# Reading a nanobody interface on mycothiol acetyltransferase

The target is a mycothiol acetyltransferase from the Terrabacteria group, possibly a single domain of it: MASLPLRPARVTDPAEVECLYDICLRTGADGGDATARYRDPRLLGEVYLGAYLALEPDLAFVVDDGTGAVGYVIGTADTREFEARSEREWWPALRERYPLDSFPEGSEDHGLVAQIHSRGPAEQAVVDLYPAHLHVDLLPQAQGGGNGRRLLETLFDALRERGVPGVHLGVSETNASAIGFYEHLGFERLAVPQGYVLGLKL

The starting binder is a nanobody: QVQLQESGGGLVQAGGSLRLSCAASGSIFSIYAMGWYRQAPGKEREFVAAILRSGYADYADSVKGRFTISRDNAKNTVYLQMNSLKPEDTAVYYCAVIKLRGPIKVYWGQGTQVTVSS

In silico complex, binder last:
Amino acid sequence: MASLPLRPARVTDPAEVECLYDICLRTGADGGDATARYRDPRLLGEVYLGAYLALEPDLAFVVDDGTGAVGYVIGTADTREFEARSEREWWPALRERYPLDSFPEGSEDHGLVAQIHSRGPAEQAVVDLYPAHLHVDLLPQAQGGGNGRRLLETLFDALRERGVPGVHLGVSETNASAIGFYEHLGFERLAVPQGYVLGLKL
Amino acid sequence: QVQLQESGGGLVQAGGSLRLSCAASGSIFSIYAMGWYRQAPGKEREFVAAILRSGYADYADSVKGRFTISRDNAKNTVYLQMNSLKPEDTAVYYCAVIKLRGPIKVYWGQGTQVTVSS
């Protein structure tokens, strides 16, 4: 795979936002296509993507293969501030749109709706040292060619320009490929009560 | 369901200015973006400018430096200040509101005519 053109996300363009929601869905099964798992194809992006586009547009970057965005990185420079803004400006409308009984218990959709209604804040010990956090997703055609690394390094540079001392991310503990990738970039595992969280000093 | 009230169009000489406004009402708390598109006779509707709730704004190249978009979040109103108008700016201007609610939904105003005479 070739190194693809990298650019800021066009967060005011509805077609690009739709494209990014589609990338989120088609990479939402530990990097694989989650389309068959969800009845509502937008729900995954509502939980993991939309708030970043709306509230942190200057930290959204894409790789574009000439047909549109095929991978993205998003994040925030200040996780606590972002969590507070999201509780004011993002989550209330989704809770109204998706009552807890919107989908059958045991469905993948129900799991996401439960997260909408019960937000777990990031661990204070993590955000004290790594106040920023990120998500990165690439379609199969964008994988390779160093595109994931290039997206992350672009975000790191933007965070460094803001004086941010560290960034963290969550990853599935069973995703050995992703964990290896992040560790190669210098991320280290952080001690947390639940989940698998990696951090990088900037 | 979002209701849009547009105003400010009209006839103006080249080099002149107009200010468009569009007030959104109804289900307004999840509005992602507000903006303006335009459509000249025989042409497709084209992007002019858009602004996020945060104040982050984007412009088409053809209007950069001449048009300024702004919003009043308390009134849920978007404004387009159009300066140094050219005959090429003649079009119907449509207010657009973008909501991320189920599929992405774009709500359109009825449009307001802007005519720039030579």
């Amino acid at each position: 795979m070739a190194s693809l053109p990298l650019r800021p996300a066009r967060v005011t363009d509805p077609a690009e936002v739709e494209c990014l929601y589609d990338i989120c869905l088609r990479t939402g099964a530990d990097g694989g296509d989650a389309t068959a798992r969800y009845r509502d194809p937008r729900l995954l992006g509502e939980v993991y993507l939309g708030a970043y586009l709306a509230l942190e547009p200057d930290l959204a970057f894409v790789v574009d293969d000439g047909t549109g965005a095929v991978g993205y990185v998003i994040g925030t420079a200040d996780t606590r501030e972002f969590e507070a803004r999201s509780e004011r400006e993002w989550w209330p409308a989704l809770r109204e749109r998706y009552p807890l009984d919107s989908f059958p218990e045991g469905s993948e959709d129900h799991g996401l709706v439960a997260q909408i209604h019960s937000r777990g804040p990031a661990e204070q010990a993590v955000v004290d040292l790594y106040p920023a956090h990120l998500h990165v997703d690439l379609l199969p055609q964008a994988q390779g060619g160093g595109n994931g690394r290039r997206l992350l390094e672009t975000l790191f540079d933007a965070l460094r320009e803001r004086g941010v001392p560290g960034v963290h991310l969550g990853v599935s503990e069973t995703n050995a490929s992703a964990i290896g990738f992040y560790e190669h970039l210098g991320f280290e595992r952080l001690a947390v009560p639940q989940g698998y969280v990696l951090g990088l000093k900037l | 369901q979002v209701q849009l009230q547009e105003s400010g169009g009209g006839l103006v000489q080249a080099g002149g200015s107009l200010r468009l406004s569009c007030a959104a009402s109804g289900s307004i708390f999840s509005i992602y973006a507000m903006g303006w598109y335009r459509q000249a006779p025989g042409k497709e509707r084209e992007f002019v400018a858009a602004i996020l709730r945060s104040g982050y704004a984007d412009y088409a190249d053809s209007v950069k430096g001449r048009f300024t978009i702004s919003r009043d979040n308390a009134k849920n109103t978007v404004y387009l200040q159009m300066n140094s108008l050219k005959p090429e700016d003649t079009a119907v201007y449509y207010c657009a509101v973008i909501k991320l609610r189920g599929p992405i939904k774009v709500y359109w105003g009825q449009g307001t005519q802007v005519t720039v005479s030579s």

The site spans target loop residues Val11, Thr12, Pro57 and Asp58, a helical stretch from Pro14 to Tyr21, and further helical patches around Arg42 and Trp90. The nanobody approaches it mainly through its CDR2 and CDR3 loops. Residues are numbered sequentially along each chain, without an antibody numbering scheme.

Every structure and binding effect here is computed rather than observed. Each variant is built on the current lead, initially the starting binder, and compared with it.

## D58N and G102S

In CDR2, binder Asp58 hydrogen-bonds to target Thr12 and rests against it. In CDR3, Gly102 makes a backbone hydrogen bond to target Arg42. How would D58N with G102S change engagement?

Prediction: It weakens sharply, and the pair is dropped.

No reliable binding pose emerges. Losing the aspartate's charge or the glycine's flexibility could be responsible, but this variant cannot separate them.

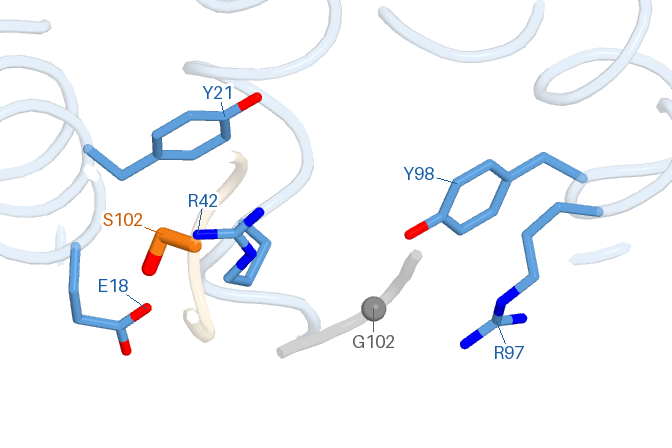
G102S, overlaid on the earlier design's pose near target Arg42 and Arg97, with the old side chain gray, the new one orange and target residues blue. In every panel, a dashed line is a polar contact in that particular model; the description keeps to bonds found in a majority of the models.

## Y32M and G102Y

Binder Tyr32, in CDR1, has no steady target contact, while Gly102 has its backbone bond to target Arg42. Keep or cut Y32M with G102Y?

Prediction: Cut; binding worsens.

Tyr102 lies against target Arg42, Glu46 and Arg97, with backbone hydrogen bonds to the latter two. Met32 makes no steady contact, and binder Asp58 stops packing against target Thr12. The added contacts bring no net benefit, and either mutation could be at fault.

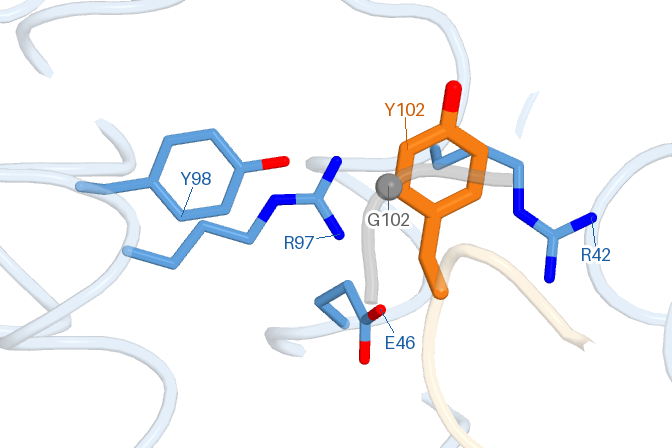
G102Y beside target Arg42, Glu46 and Arg97.

## I104Y

Binder Ile104, in CDR3, sits against target Pro14, Val17 and Glu18. How would affinity compare with tyrosine here?

Prediction: Much lower, so isoleucine stays.

The model finds no convincing pose. This helix face probably suits a compact, branched hydrocarbon better than a long ring tipped with a hydroxyl.

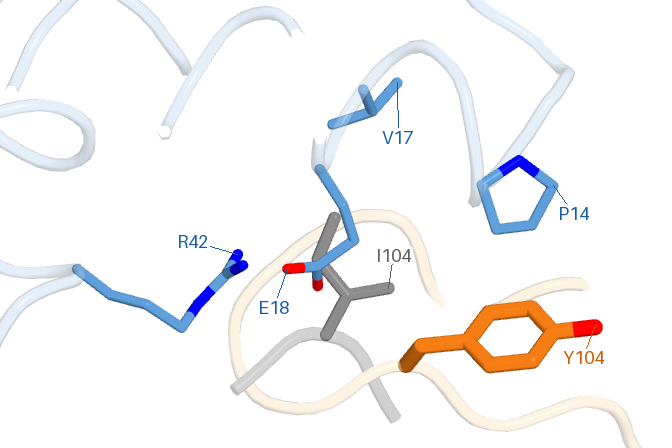
I104Y with target Pro14, Val17 and Glu18.

## A50F and I104L

Binder Ala50, in CDR2, touches target Thr12, and Ile104 covers the target's Pro14 helix. Would binding remain the same with A50F and I104L?

Prediction: No, it falls steeply, and neither is kept.

The complex has no dependable arrangement. Phenylalanine may crowd target Thr12, or leucine's different branching may fit the helix poorly.

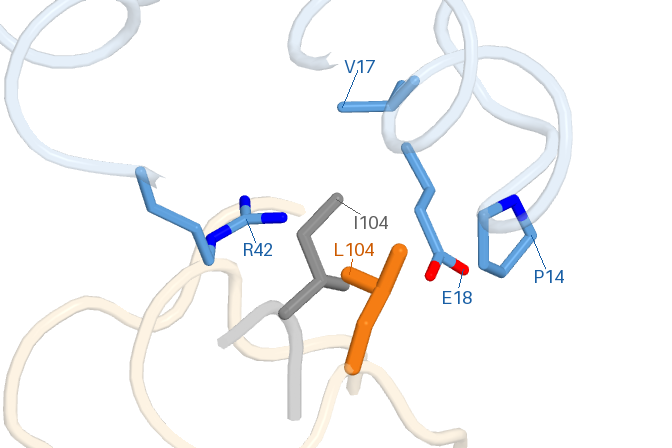
I104L with target Pro14, Val17 and Glu18.

## L100Q

Binder Leu100, in CDR3, only grazes target Val17 and Tyr21. Would L100Q leave binding unaffected?

Prediction: No, binding drops greatly, and leucine stays.

Gln100 does hydrogen-bond to target Tyr21. An amide gives up favorable bonds to water when it enters an interface, and in these partly greasy surroundings the new bond may not repay that cost.

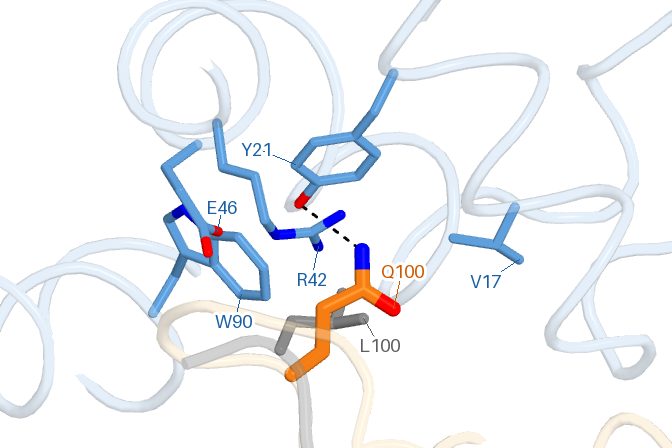
L100Q among target Val17, Tyr21 and Trp90.

## S54T and P103G

Binder Ser54, in CDR2, has no steady target contact, and Pro103, in CDR3, just brushes target Arg42. Is the variant with S54T and P103G a stronger or weaker binder?

Prediction: Stronger, and it becomes the current lead.

Thr54 packs against target Leu55, while Gly103 still only skims target Arg42. Binder Tyr32 now meets target Val11 and binder Leu100 settles on target Val17, though Gly102 loses its backbone bond to target Arg42. Threonine's extra methyl may help, as may a more flexible CDR3, so the credit belongs to the pair.

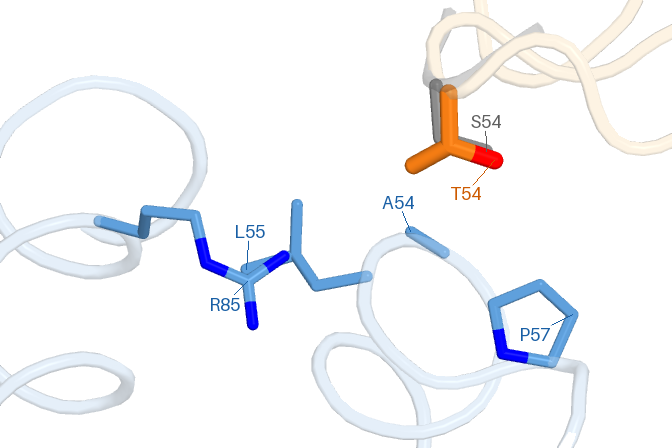
S54T near target Ala54, Leu55 and Pro57.

## I104K

In the current lead, binder Ile104 still rests on target Pro14, Val17 and Glu18. How would I104K change engagement?

Prediction: It weakens severely, and the mutation is discarded.

Lysine could in principle pair with target Glu18, but no credible pose forms. As with tyrosine, the likely problem is losing a compact nonpolar fit against target Pro14 and Val17.

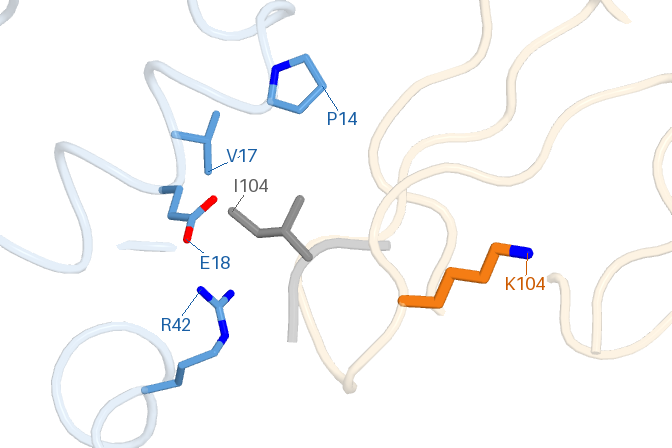
I104K, overlaid on the earlier design's pose beside target Pro14, Val17 and Glu18.

## F29S

Binder Phe29, in CDR1, leans on target Ala93. What is the call on F29S: keep, cut or indifferent?

Prediction: Keep; binding improves, making this the current lead.

Ser29 has no steady target contact, so the contacts do not explain the gain. Removing the bulky ring might let the loops settle more comfortably.

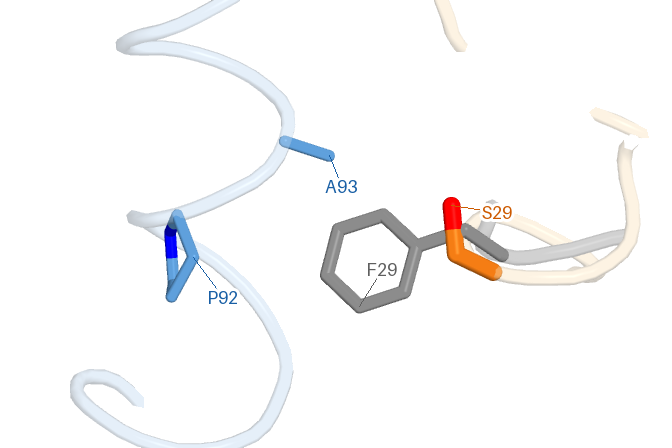
F29S near target Pro92 and Ala93.

## I104F and V106S

Binder Ile104 now reaches target Arg42 as well as Pro14, Val17 and Glu18. Nearby in CDR3, Val106 also touches target Pro14. How would affinity compare after I104F and V106S?

Prediction: Far lower, so both are rejected.

Phe104 contacts target Val17, Glu18, Tyr21 and Arg42, while Ser106 holds no steady contact. Neither now covers target Pro14, a plausible cause of the loss, although their separate effects are unknown.

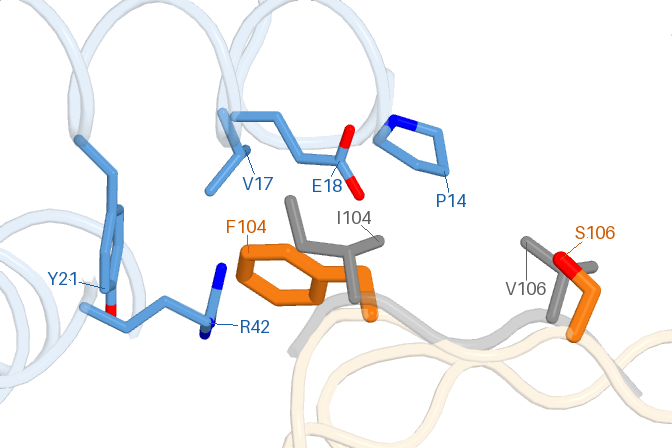
I104F and V106S with target Pro14, Val17, Glu18, Tyr21 and Arg42.

## V106Q

Binder Val106 lies against target Pro14. If V106Q were the only difference, would binding remain the same?

Prediction: No, it decreases, and valine stays.

Gln106 makes only glancing contact with that proline, although binder Leu52 picks up target Thr12. A short hydrophobic side chain probably suits the proline ring better than a flexible amide.

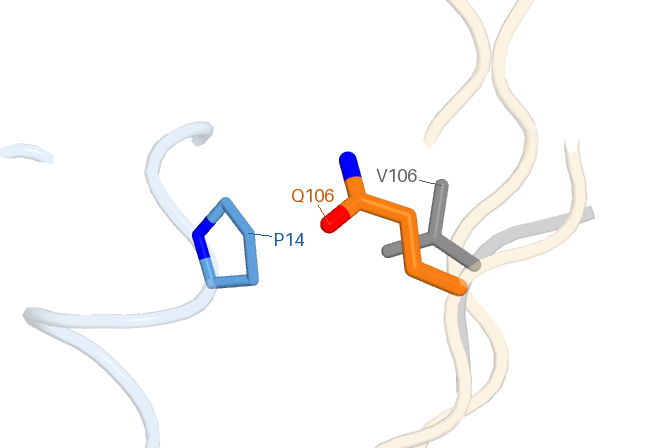
V106Q beside target Pro14.

## L100Q on the updated lead

Binder Leu100 now packs against target Val17 and Trp90. In this setting, would L100Q leave binding unaffected?

Prediction: No, binding drops steeply, and the lead is unchanged.

Gln100 hydrogen-bonds to target Tyr21 and touches Trp90, and binder Ile104 gains a backbone bond to target Glu18. However, position 100 leaves target Val17, binder Tyr32 leaves target Val11, and binder Arg101 leaves target Ala93. Hydrogen bonds again seem a poor trade for nonpolar packing.

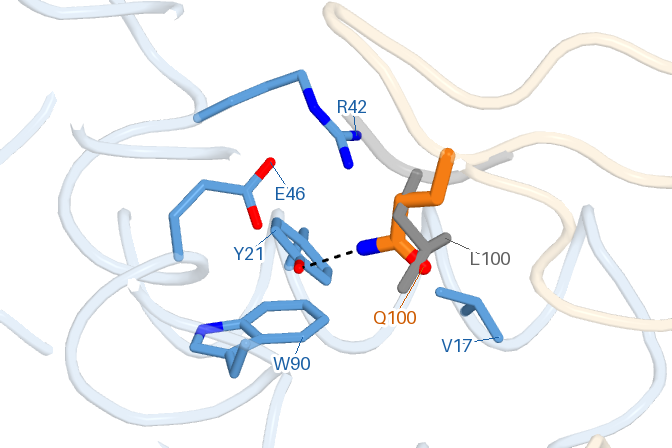
L100Q with target Val17, Tyr21 and Trp90.

## L100D

The same leucine, against target Val17 and Trp90, now becomes aspartate. Is the L100D variant stronger or weaker than the current lead?

Prediction: Weaker, so it is set aside.

Asp100 forms a salt bridge with target Arg42 but also sits near the like charge of target Glu46. Repulsion may offset the attraction, and as with glutamine, leucine's hydrophobic surface is lost.

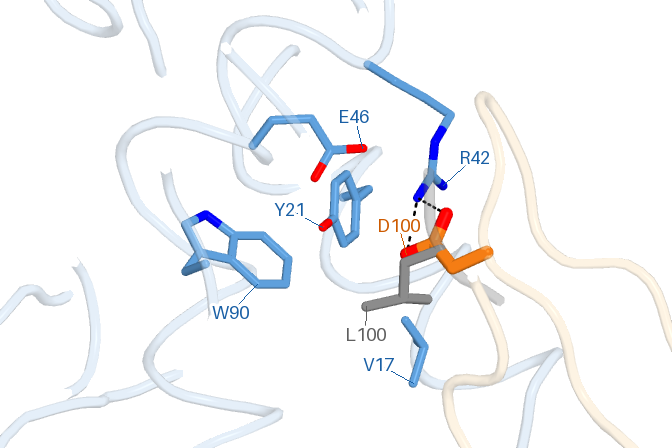
L100D among target Val17, Arg42, Glu46 and Trp90.

## Y56M

Binder Tyr56, in CDR2, spreads across target Val11, Thr12, Pro57 and Asp58. How would Y56M change engagement?

Prediction: It weakens greatly, and tyrosine stays.

Met56 retains target Val11 and Pro57 but misses Thr12 and Asp58. A narrow, flexible chain apparently cannot cover these two target loops as a broad ring does.

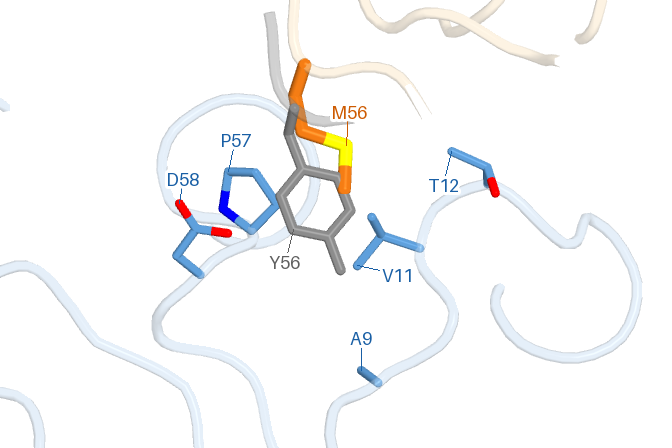
Y56M with target Val11, Thr12, Pro57 and Asp58.

## Y56T

Binder Tyr56 spans the target's Val11 and Pro57 loops. Should Y56T be kept or cut?

Prediction: Cut; binding is much worse.

Thr56 touches target Pro57 and hydrogen-bonds to target Asp58, while binder Leu52 gains target Thr12. Position 56 no longer reaches target Val11 or Thr12, which again suggests that the ring's breadth matters.

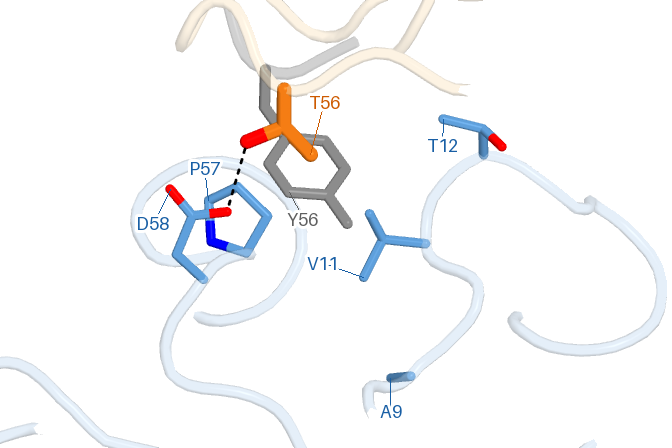
Y56T with target Val11, Thr12, Pro57 and Asp58.

## L52W

Binder Leu52, in CDR2, nestles against target Val11 and Pro57. How would affinity compare with L52W?

Prediction: Far lower, so leucine is retained.

The variant has no trustworthy pose. Tryptophan is also hydrophobic, but it is probably too large for the space between these target loops.

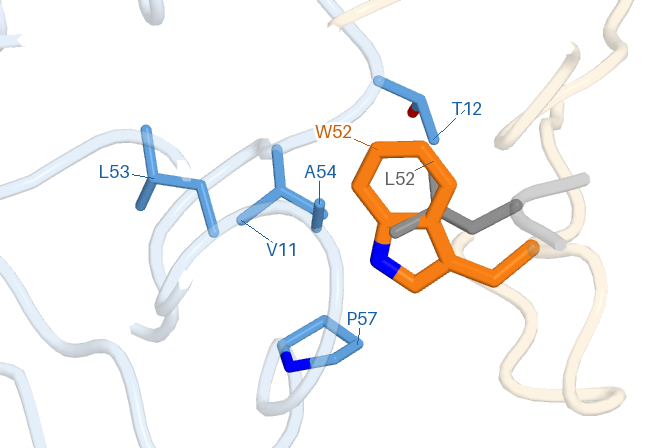
L52W near target Val11, Thr12 and Pro57.

## R101I

Binder Arg101, in CDR3, touches target Ala93. Would binding remain the same with R101I?

Prediction: No, it increases, and this variant becomes the current lead.

Ile101 packs against target Trp90, Ala93, Leu94 and Arg97. Binder Leu100 gains a backbone hydrogen bond to target Arg42, while binder Ile104 loses target Arg42 and binder Val106 loses target Pro14. Isoleucine likely suits this mostly nonpolar helix face, and it removes a positive charge near target Arg97.

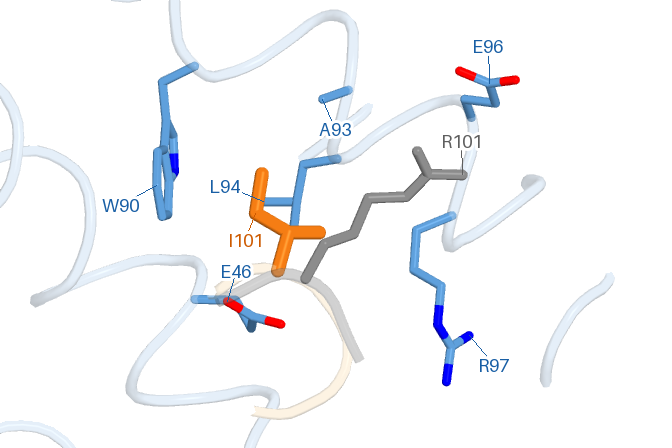
R101I with target Trp90, Ala93, Leu94 and Arg97.

## The resulting design

The best design carries F29S, S54T, R101I and P103G: QVQLQESGGGLVQAGGSLRLSCAASGSISSIYAMGWYRQAPGKEREFVAAILRTGYADYADSVKGRFTISRDNAKNTVYLQMNSLKPEDTAVYYCAVIKLIGGIKVYWGQGTQVTVSS

It is predicted to bind far better than the starting nanobody, and its interface is modelled with confidence.

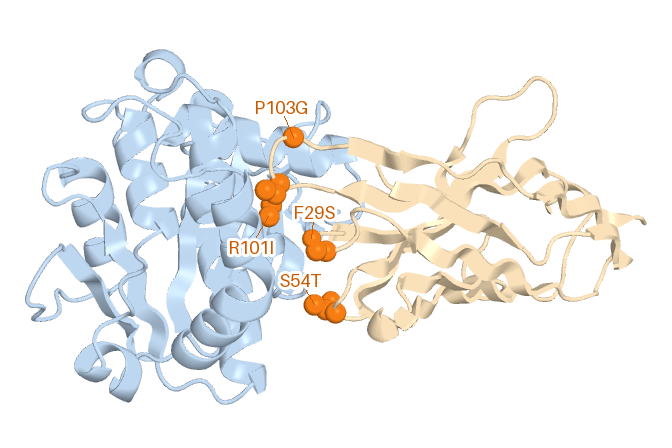
The whole final complex, with the target pale blue, the binder pale orange and side chains that differ from the start as orange spheres.

## What this target wants from a binder

At the target's Val11, Thr12 and Pro57, the predictions favor a broad aromatic at binder position 56 and a medium-sized hydrophobe at 52. In the final model, binder Ala50 and Asp58 meet target Thr12, the aspartate through a hydrogen bond, though neither was varied alone. Binder Tyr32 bonds to the backbone of target Val11, Thr54 rests on target Leu55, and Arg53 forms a salt bridge with target Glu89.

On the helices, the predictions favor aliphatic side chains in CDR3: Leu100 against target Val17, Tyr21 and Trp90, Ile101 on the target's Trp90 to Arg97 patch, and Ile104 over target Pro14, Val17 and Glu18. Binder Ile98 also covers target Pro14. Backbone hydrogen bonds from binder Leu100 to target Arg42 and from binder Gly102 to target Glu46 supply the polar links. Serine is preferred to phenylalanine at binder position 29, and valine to glutamine at 106, although valine's contact is absent from the final model.

The predictions argue against tryptophan at binder position 52, smaller side chains at 56, and tyrosine or lysine at 104. They also disfavor polar replacements at 100, even ones that gain a hydrogen bond or salt bridge.